Researcher: The target is a DUF5618 domain-containing protein from Candidatus Nephrothrix sp. EaCA: MDIKTITDNYLEAVRYMENAKDMLKNKARKVNGVYQDKKYVRMACAIAYLAALLATETYLACKGKPIPNRKDRRNNIDDYKRELAKADRKMLSHLHGVWNYLHCDGYYRGLAVAKGIQTGMECAECLINAIRPAGEEALVTKI

The starting design is an 88-residue minibinder: NEEEKALQGVEQILVNAIAQVEASGGDDDDDDGGLSKKDTKKVAKKVKKYLKKADKDVKEKLKDLIRAYAKYLPKRLHKKLLLVVEDN

This is the structural model for those sequences.
Amino acid sequence: MDIKTITDNYLEAVRYMENAKDMLKNKARKVNGVYQDKKYVRMACAIAYLAALLATETYLACKGKPIPNRKDRRNNIDDYKRELAKADRKMLSHLHGVWNYLHCDGYYRGLAVAKGIQTGMECAECLINAIRPAGEEALVTKI
Amino acid sequence: NEEEKALQGVEQILVNAIAQVEASGGDDDDDDGGLSKKDTKKVAKKVKKYLKKADKDVKEKLKDLIRAYAKYLPKRLHKKLLLVVEDN
Repeated sequence: MDIKTITDNYLEAVRYMENAKDMLKNKARKVNGVYQDKKYVRMACAIAYLAALLATETYLACKGKPIPNRKDRRNNIDDYKRELAKADRKMLSHLHGVWNYLHCDGYYRGLAVAKGIQTGMECAECLINAIRPAGEEALVTKI
Repeated sequence: NEEEKALQGVEQILVNAIAQVEASGGDDDDDDGGLSKKDTKKVAKKVKKYLKKADKDVKEKLKDLIRAYAKYLPKRLHKKLLLVVEDN
């Protein structure tokens, strides 16, 4: 994978994370550690999850272990976990966090506990920062 | 419908407990987490009542909801609710 594609994917993932943070900060209405608007929690978590998946795909391609390209375009989380387990167990730990806190709790359940969402966002940032090109600043999530 | 009411009822109980802990400033790893033993028993009793009333399908959904929330609760409430799930 060439450096231009890596940079484009990194910047796309960063844009997704910035949009997710903006929704949580400006629209989800946090009160006593709980967001009041589940719609914006679901949307923010879905966007951050997609950014984390894009980063994971890019990371694996950079390691010469791309996720298999399926004609039906049904890559599931198990494909990501399986390939990441071969390449980097620390990054796999972050993918588990993204799956549990952003996809399952945040998006699917609408679970609006800010500490859980923060944990998931930090895991996503670890994955995104793993593909960060030289000269770009690292993501730091504060929600 | 009855399923939606049960899920919303249990979720509100758990969210209120989380908000109570956050409002009290008990965000450390303390076992009580700012939630009294009396309030812990009260929360567990309310949740158990919903589980006992629910039919089989709703009961399984309630258990999944409780498991998802348990990790955000003080340690004592977490432990008590997982026992409630196992017993029902």

How does it sit?

Modeller: All the structures and outcomes here are computed predictions, not measurements. On binder helix 1, E11 forms a salt bridge with target K38, while V15, I18 and E22 rest on target loops. On binder helix 3, A68 and Y69 meet target R109 and L111 respectively, and K71 and Y72 both reach target Y101 and D105.

Researcher: Take E to I at position 11 and I to V at position 18. Binder E11 pairs with target K38, and I18 touches target V113. Would this variant bind any differently from the start?

Modeller: Yes, far more weakly, by prediction. It has no reliable placement on the target. Losing the salt bridge and shortening a nonpolar side chain could both contribute. The start remains the parent sequence, on which mutations are made.

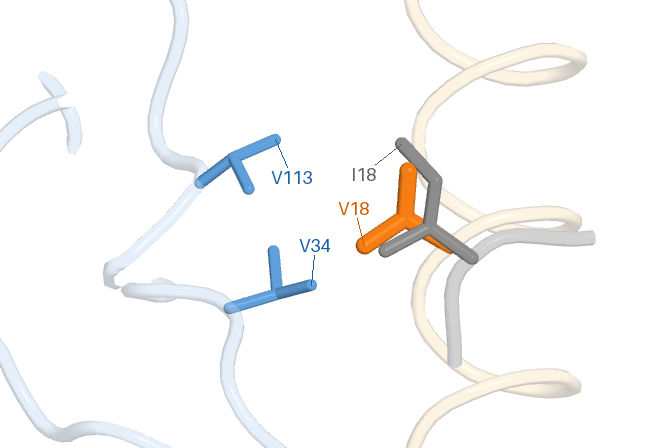
I to V at position 18 beside target V34 and V113, with the old side chain gray, the new one orange and target residues blue. Only one of the repeated predictions is pictured each time, with dashes for its possible hydrogen bonds; a bond that most other predictions lack is treated as absent in the text.

Researcher: Consider E to Y at position 22, which touches target N32 and G33, with D to L at position 27, a loop site without a steady contact. Which binds more tightly, variant or parent sequence?

Modeller: The parent sequence, by a wide predicted margin. The variant's placement is uncertain, so contacts cannot explain the loss.

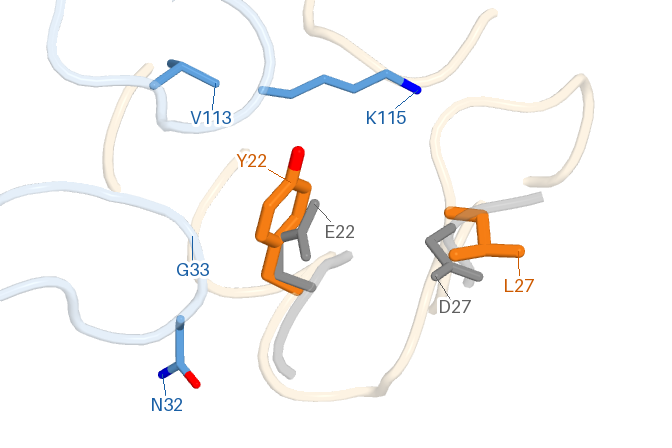
E to Y at position 22 and D to L at position 27, with target N32, G33, V113 and K115.

Researcher: Is the binder improved by E to W at position 11 and E to I at position 22? These glutamates meet target K38 and the N32 loop, respectively.

Modeller: It appears not; predicted binding worsens greatly, and no convincing complex emerges. Hydrophobic side chains may be poor partners for these polar sites.

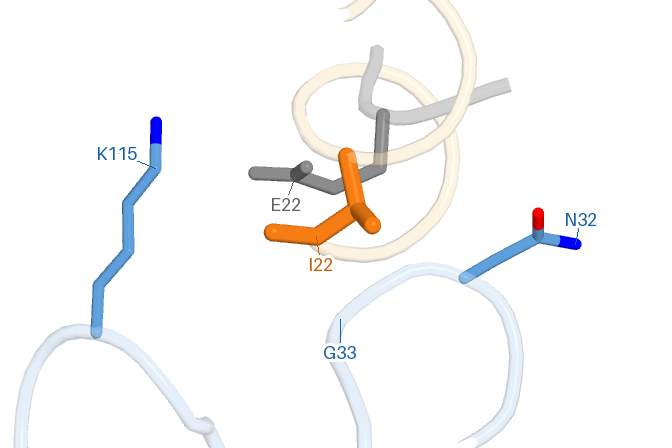
E to I at position 22, laid onto the parent sequence's pose near target N32, G33 and K115.

Researcher: Binder K71 forms a salt bridge with target D105. Binder Y72 hydrogen-bonds to that aspartate and lies against target Y101, L111, V113 and G116. Can I order K to V at position 71 with Y to W at position 72 without worrying about losing binding?

Modeller: No, predicted binding drops sharply, with no dependable pose. Valine lacks the charge, and tryptophan is bulkier and lacks the hydroxyl, so both links to target D105 may be lost.

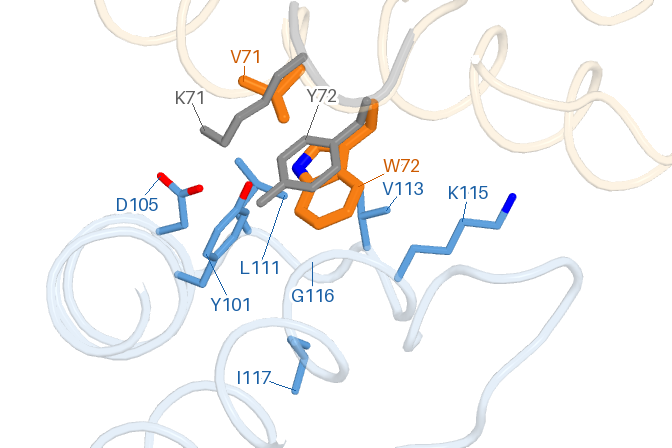
K to V at position 71 and Y to W at position 72, laid onto the parent sequence's pose near target Y101, D105, L111 and V113.

Researcher: Assess whether E to Y at position 11 with Y to I at position 72 damages binding. The old residues make polar links to target K38 and D105.

Modeller: It does; predicted binding suffers. The variant cannot be placed reliably, but losing a charge pair, an aromatic ring and its hydrogen bond could account for that.

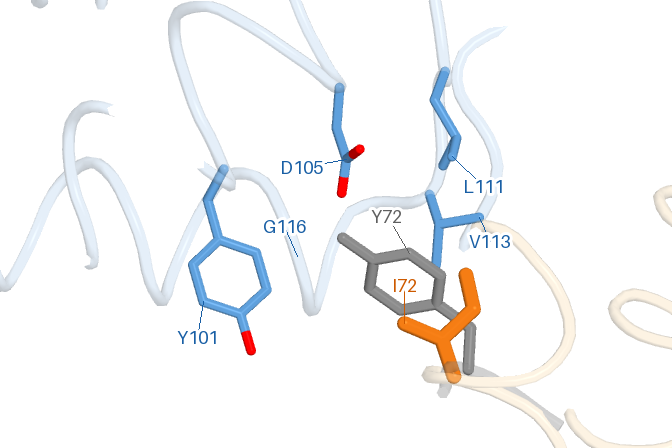
Y to I at position 72, laid onto the parent sequence's pose among target Y101, D105, L111, V113 and G116.

Researcher: Evaluate A to Q at position 19, on helix 1, where alanine only grazes target N32.

Modeller: It probably outperforms the parent sequence. Binder Q19 hydrogen-bonds to the backbone of target V31 and rests against target N32 and V34. Its longer side chain and amide seem to reach a loop that alanine cannot engage. This variant becomes the parent sequence.

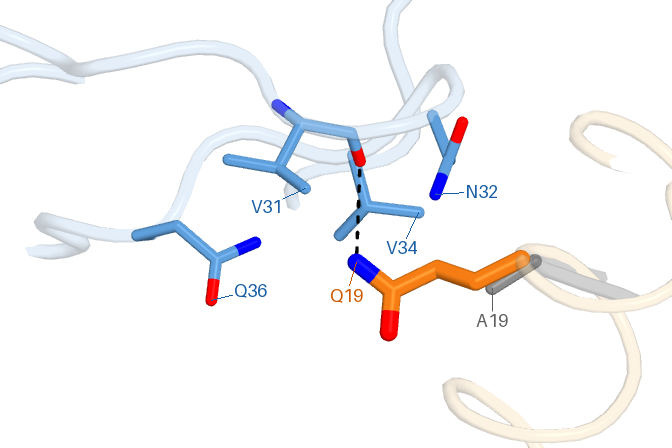
A to Q at position 19, with target V31, N32, V34 and Q36.

Researcher: Binder V15 touches target V34, and E22 now also pairs with target K115. Would V to E at position 15 with E to Y at position 22 change binding?

Modeller: Yes, it is predicted to be much weaker. Binder E15 keeps target V34 and adds a salt bridge to K38, while binder Y22 keeps target N32 and G33 but loses K115. That lost pairing may matter, though this variant cannot separate the mutations.

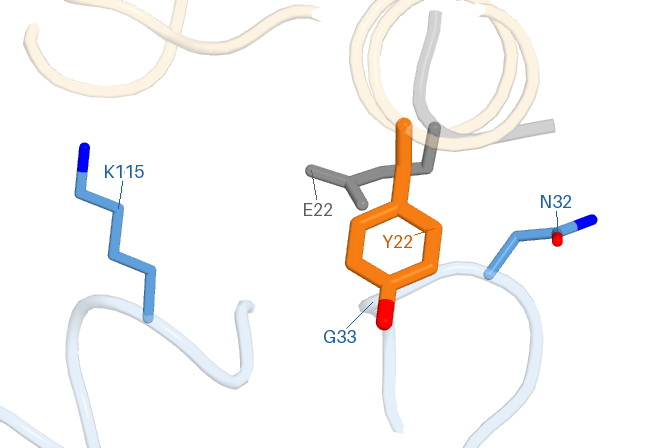
E to Y at position 22, with target N32, G33 and K115.

Researcher: Take E to N at position 22, the partner of target K115, and Y to K at position 69, which covers target L111 and V113. Does this variant or the parent sequence bind more tightly?

Modeller: The parent sequence is predicted to, by far. No trustworthy pose emerges. Asparagine cannot keep the salt bridge, and lysine probably suits the nonpolar patch poorly.

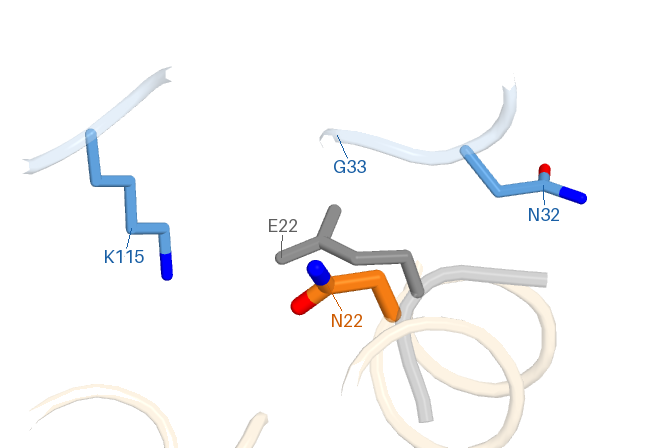
E to N at position 22, laid onto the parent sequence's pose near target N32, G33 and K115.

Researcher: Does Q to F at position 19 improve the binder? The glutamine hydrogen-bonds to the backbone of target V31.

Modeller: It appears not; modelled binding is far worse. The binder sits differently, with F19 against target A46, Y49, L50, H103 and Y107, and a backbone hydrogen bond to target Y108. Phenylalanine's ring cannot replace the amide's hydrogen bond, which may undermine the original arrangement.

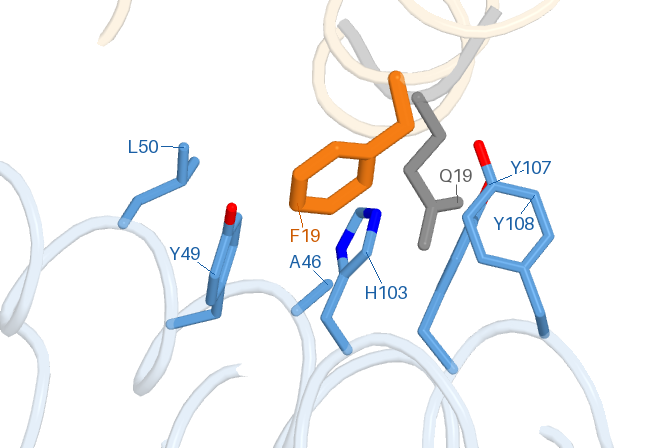
Q to F at position 19, with the old binder laid onto the variant's pose near target A46, Y49, L50, H103, Y107 and Y108.

Researcher: Can I safely order Q to W at position 19 with E to L at position 22? Both old residues lie along the target loop around N32.

Modeller: No, expect binding to drop steeply. There is no settled pose, perhaps because the polar links to target V31 and K115 go together.

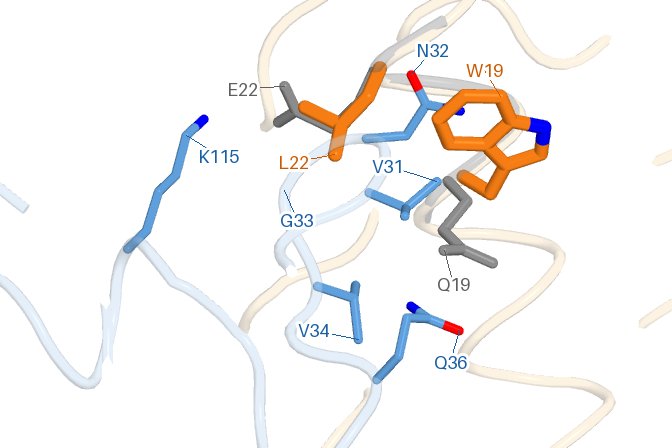
Q to W at position 19 and E to L at position 22, laid onto the parent sequence's pose near target V31, N32, G33, V34 and K115.

Researcher: Assess whether V to E at position 15 with L to R at position 65 damages binding. Binder V15 touches target V34, while L65, on helix 3, has no steady partner.

Modeller: It doesn't; predicted binding improves. Binder E15 keeps target V34 and pairs with K38. Binder R65 lies against target R109 despite their like charges, perhaps eased by a new salt bridge from binder D64 to that arginine. Binder I18 also gains target V34. Neither mutation alone can be credited, and both enter the parent sequence.

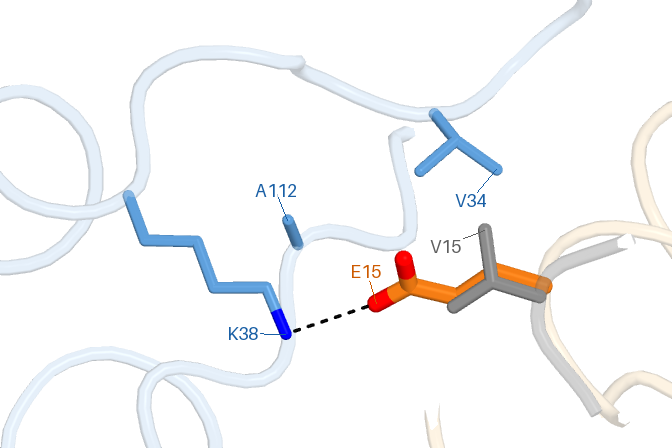
V to E at position 15, with target V34, K38 and A112.

Researcher: Evaluate E to D at position 11 with E to Y at position 22. The first glutamate pairs with target K38; the second meets target N32 and K115.

Modeller: It probably matches the parent sequence, which stays. Binder D11 keeps the salt bridge, and Y22 touches target N32 and G33. Tyrosine here accompanied large losses earlier, so its effect may depend on the surrounding sequence.

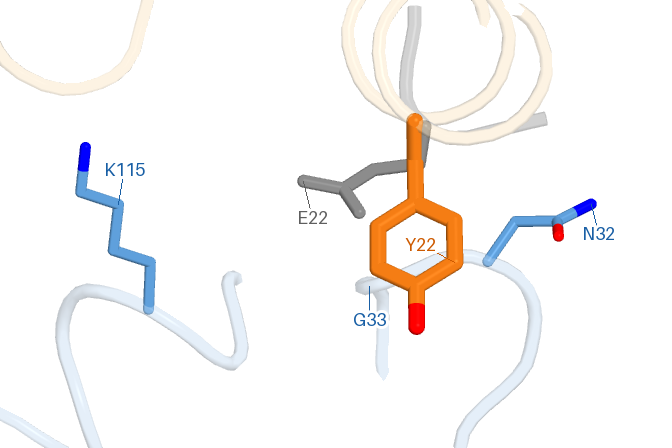
E to Y at position 22, beside target N32, G33 and K115.

Researcher: Binder E15 touches target V34 and pairs with K38. Would E to A at position 15 make any difference?

Modeller: Yes, predicted binding is weaker. Alanine only brushes target V34 and loses the salt bridge. As a lone mutation, it suggests that the glutamate's contacts matter.

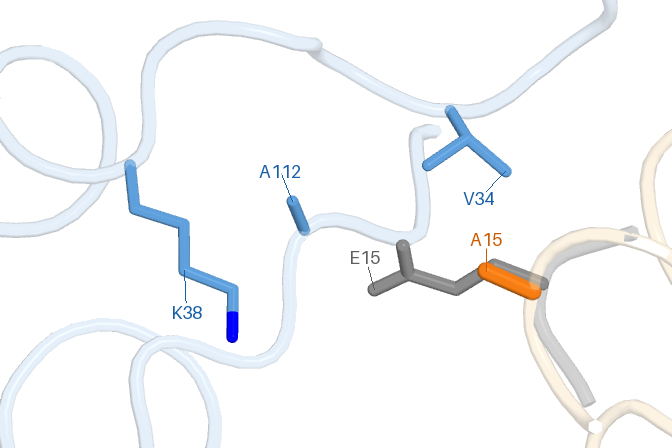
E to A at position 15, with target V34, K38 and A112.

Researcher: Compare the parent sequence with E to K at position 11 plus I to V at position 18. Binder E11 pairs with target K38, and I18 touches target V34 and V113. Which binds more tightly?

Modeller: The parent sequence, by a large computed margin. Binder V18 keeps both partners, but K11 hardly reaches target K38 and G110. Turning attraction into repulsion is a plausible cause, though valine may contribute.

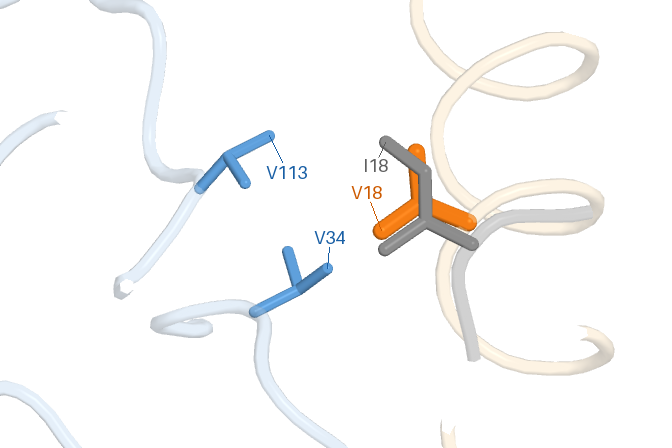
I to V at position 18, with target V34 and V113.

Researcher: Is the binder improved by E to D at position 11 and E to H at position 22, replacing the partners of target K38 and K115?

Modeller: It appears not; predicted binding is essentially unchanged, and the parent sequence stays. Binder D11 holds target K38, and H22 rests on target N32 and G33. The bridge to target K115 again seems dispensable here.

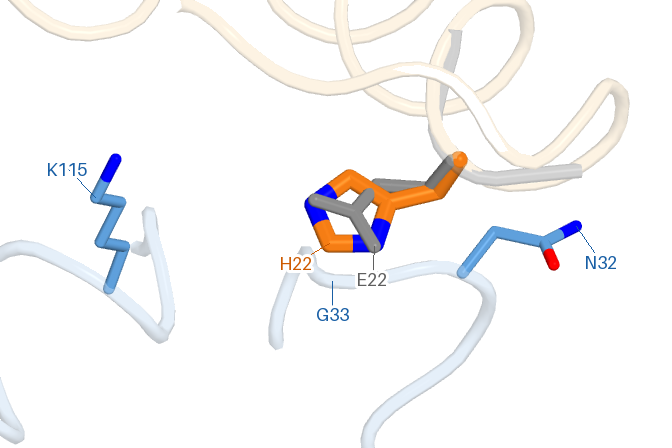
E to H at position 22, with target N32, G33 and K115.

Researcher: Can I order E to A at position 2 with E to D at position 11 without losing binding? Binder E2, on helix 1, has no steady contact, and E11 pairs with target K38.

Modeller: Yes, binding is predicted to improve. Binder A2 has no steady contact either, and D11 keeps the bridge. Binder R65 gains target L111 and nears the like-charged K38, while binder Y72 trades target K115 for Y101. The shorter acid may adjust the fit, but similar shifts accompanied an unchanged outcome earlier, so contacts do not clearly explain the gain. Both mutations enter the parent sequence.

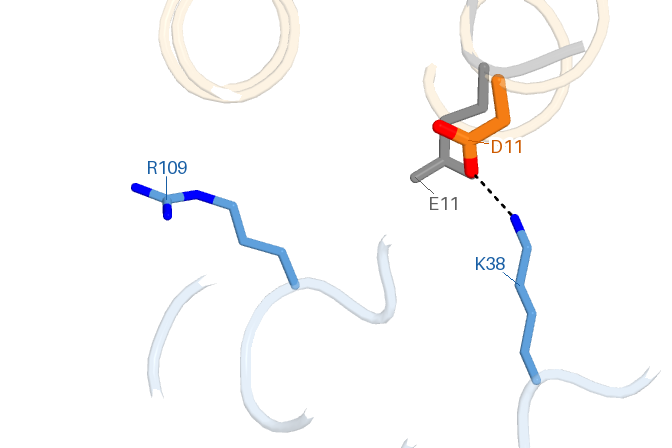
E to D at position 11, with target K38 and R109.

Researcher: Assess whether E to M at position 15 damages binding. The glutamate still meets target V34 and K38.

Modeller: It does; predicted binding suffers badly. Methionine touches target V34, L111 and A112 but makes no salt bridge. Binder R65 loses target L111 and a hydrogen bond to the backbone of R109, and binder Y69 loses target V113. The extra nonpolar contact apparently cannot replace the charge and may displace helix 3.

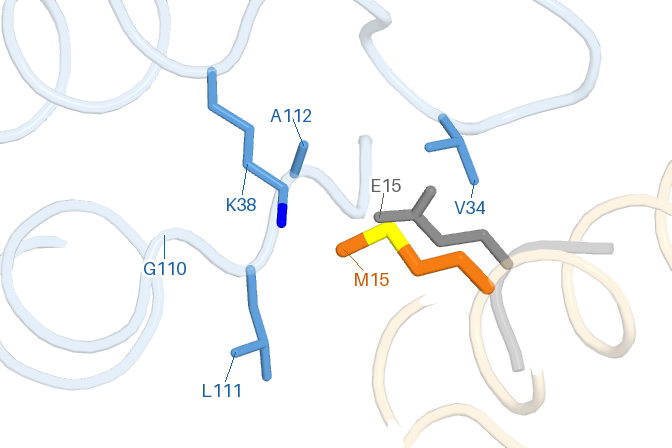
E to M at position 15, with target V34, K38, G110, L111 and A112.

Researcher: Which design comes out best overall?

Modeller: The one carrying E to A at position 2, E to D at position 11, V to E at position 15, A to Q at position 19 and L to R at position 65. It is predicted to bind far better than the start, with a confidently modelled interface.

Its sequence is: NAEEKALQGVDQILENAIQQVEASGGDDDDDDGGLSKKDTKKVAKKVKKYLKKADKDVKEKLKDRIRAYAKYLPKRLHKKLLLVVEDN

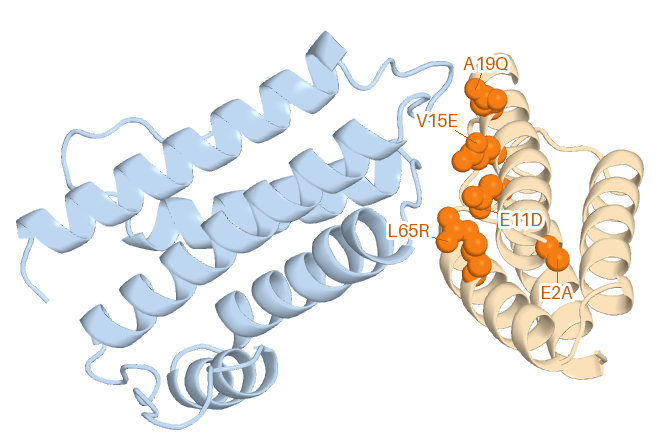
The whole final complex, with the target pale blue, the binder pale orange and side chains that differ from the start as orange spheres.

Researcher: What does this target want from a binder?

Modeller: On helix 1, the predictions favor acidic side chains at positions 11 and 15 for target K38, and glutamine at 19 for the backbone of target V31. Isoleucine at 18 covers target V34 and V113, though it is never changed alone. Position 22 tolerates tyrosine or histidine alongside binder D11, E15, Q19 and R65.

On helix 3, the favored design sets D64, R65 and A68 against target R109, and Y69 over target L111 and V113. Binder K71 and Y72 offer a positive charge and an aromatic hydroxyl to target D105. Support for these comes only from contacts and paired mutations.

The predictions argue against removing the charge at 15 or putting a large aromatic at 19. Less directly, they disfavor a non-acidic residue at 11 and replacing binder Y69, K71 or Y72.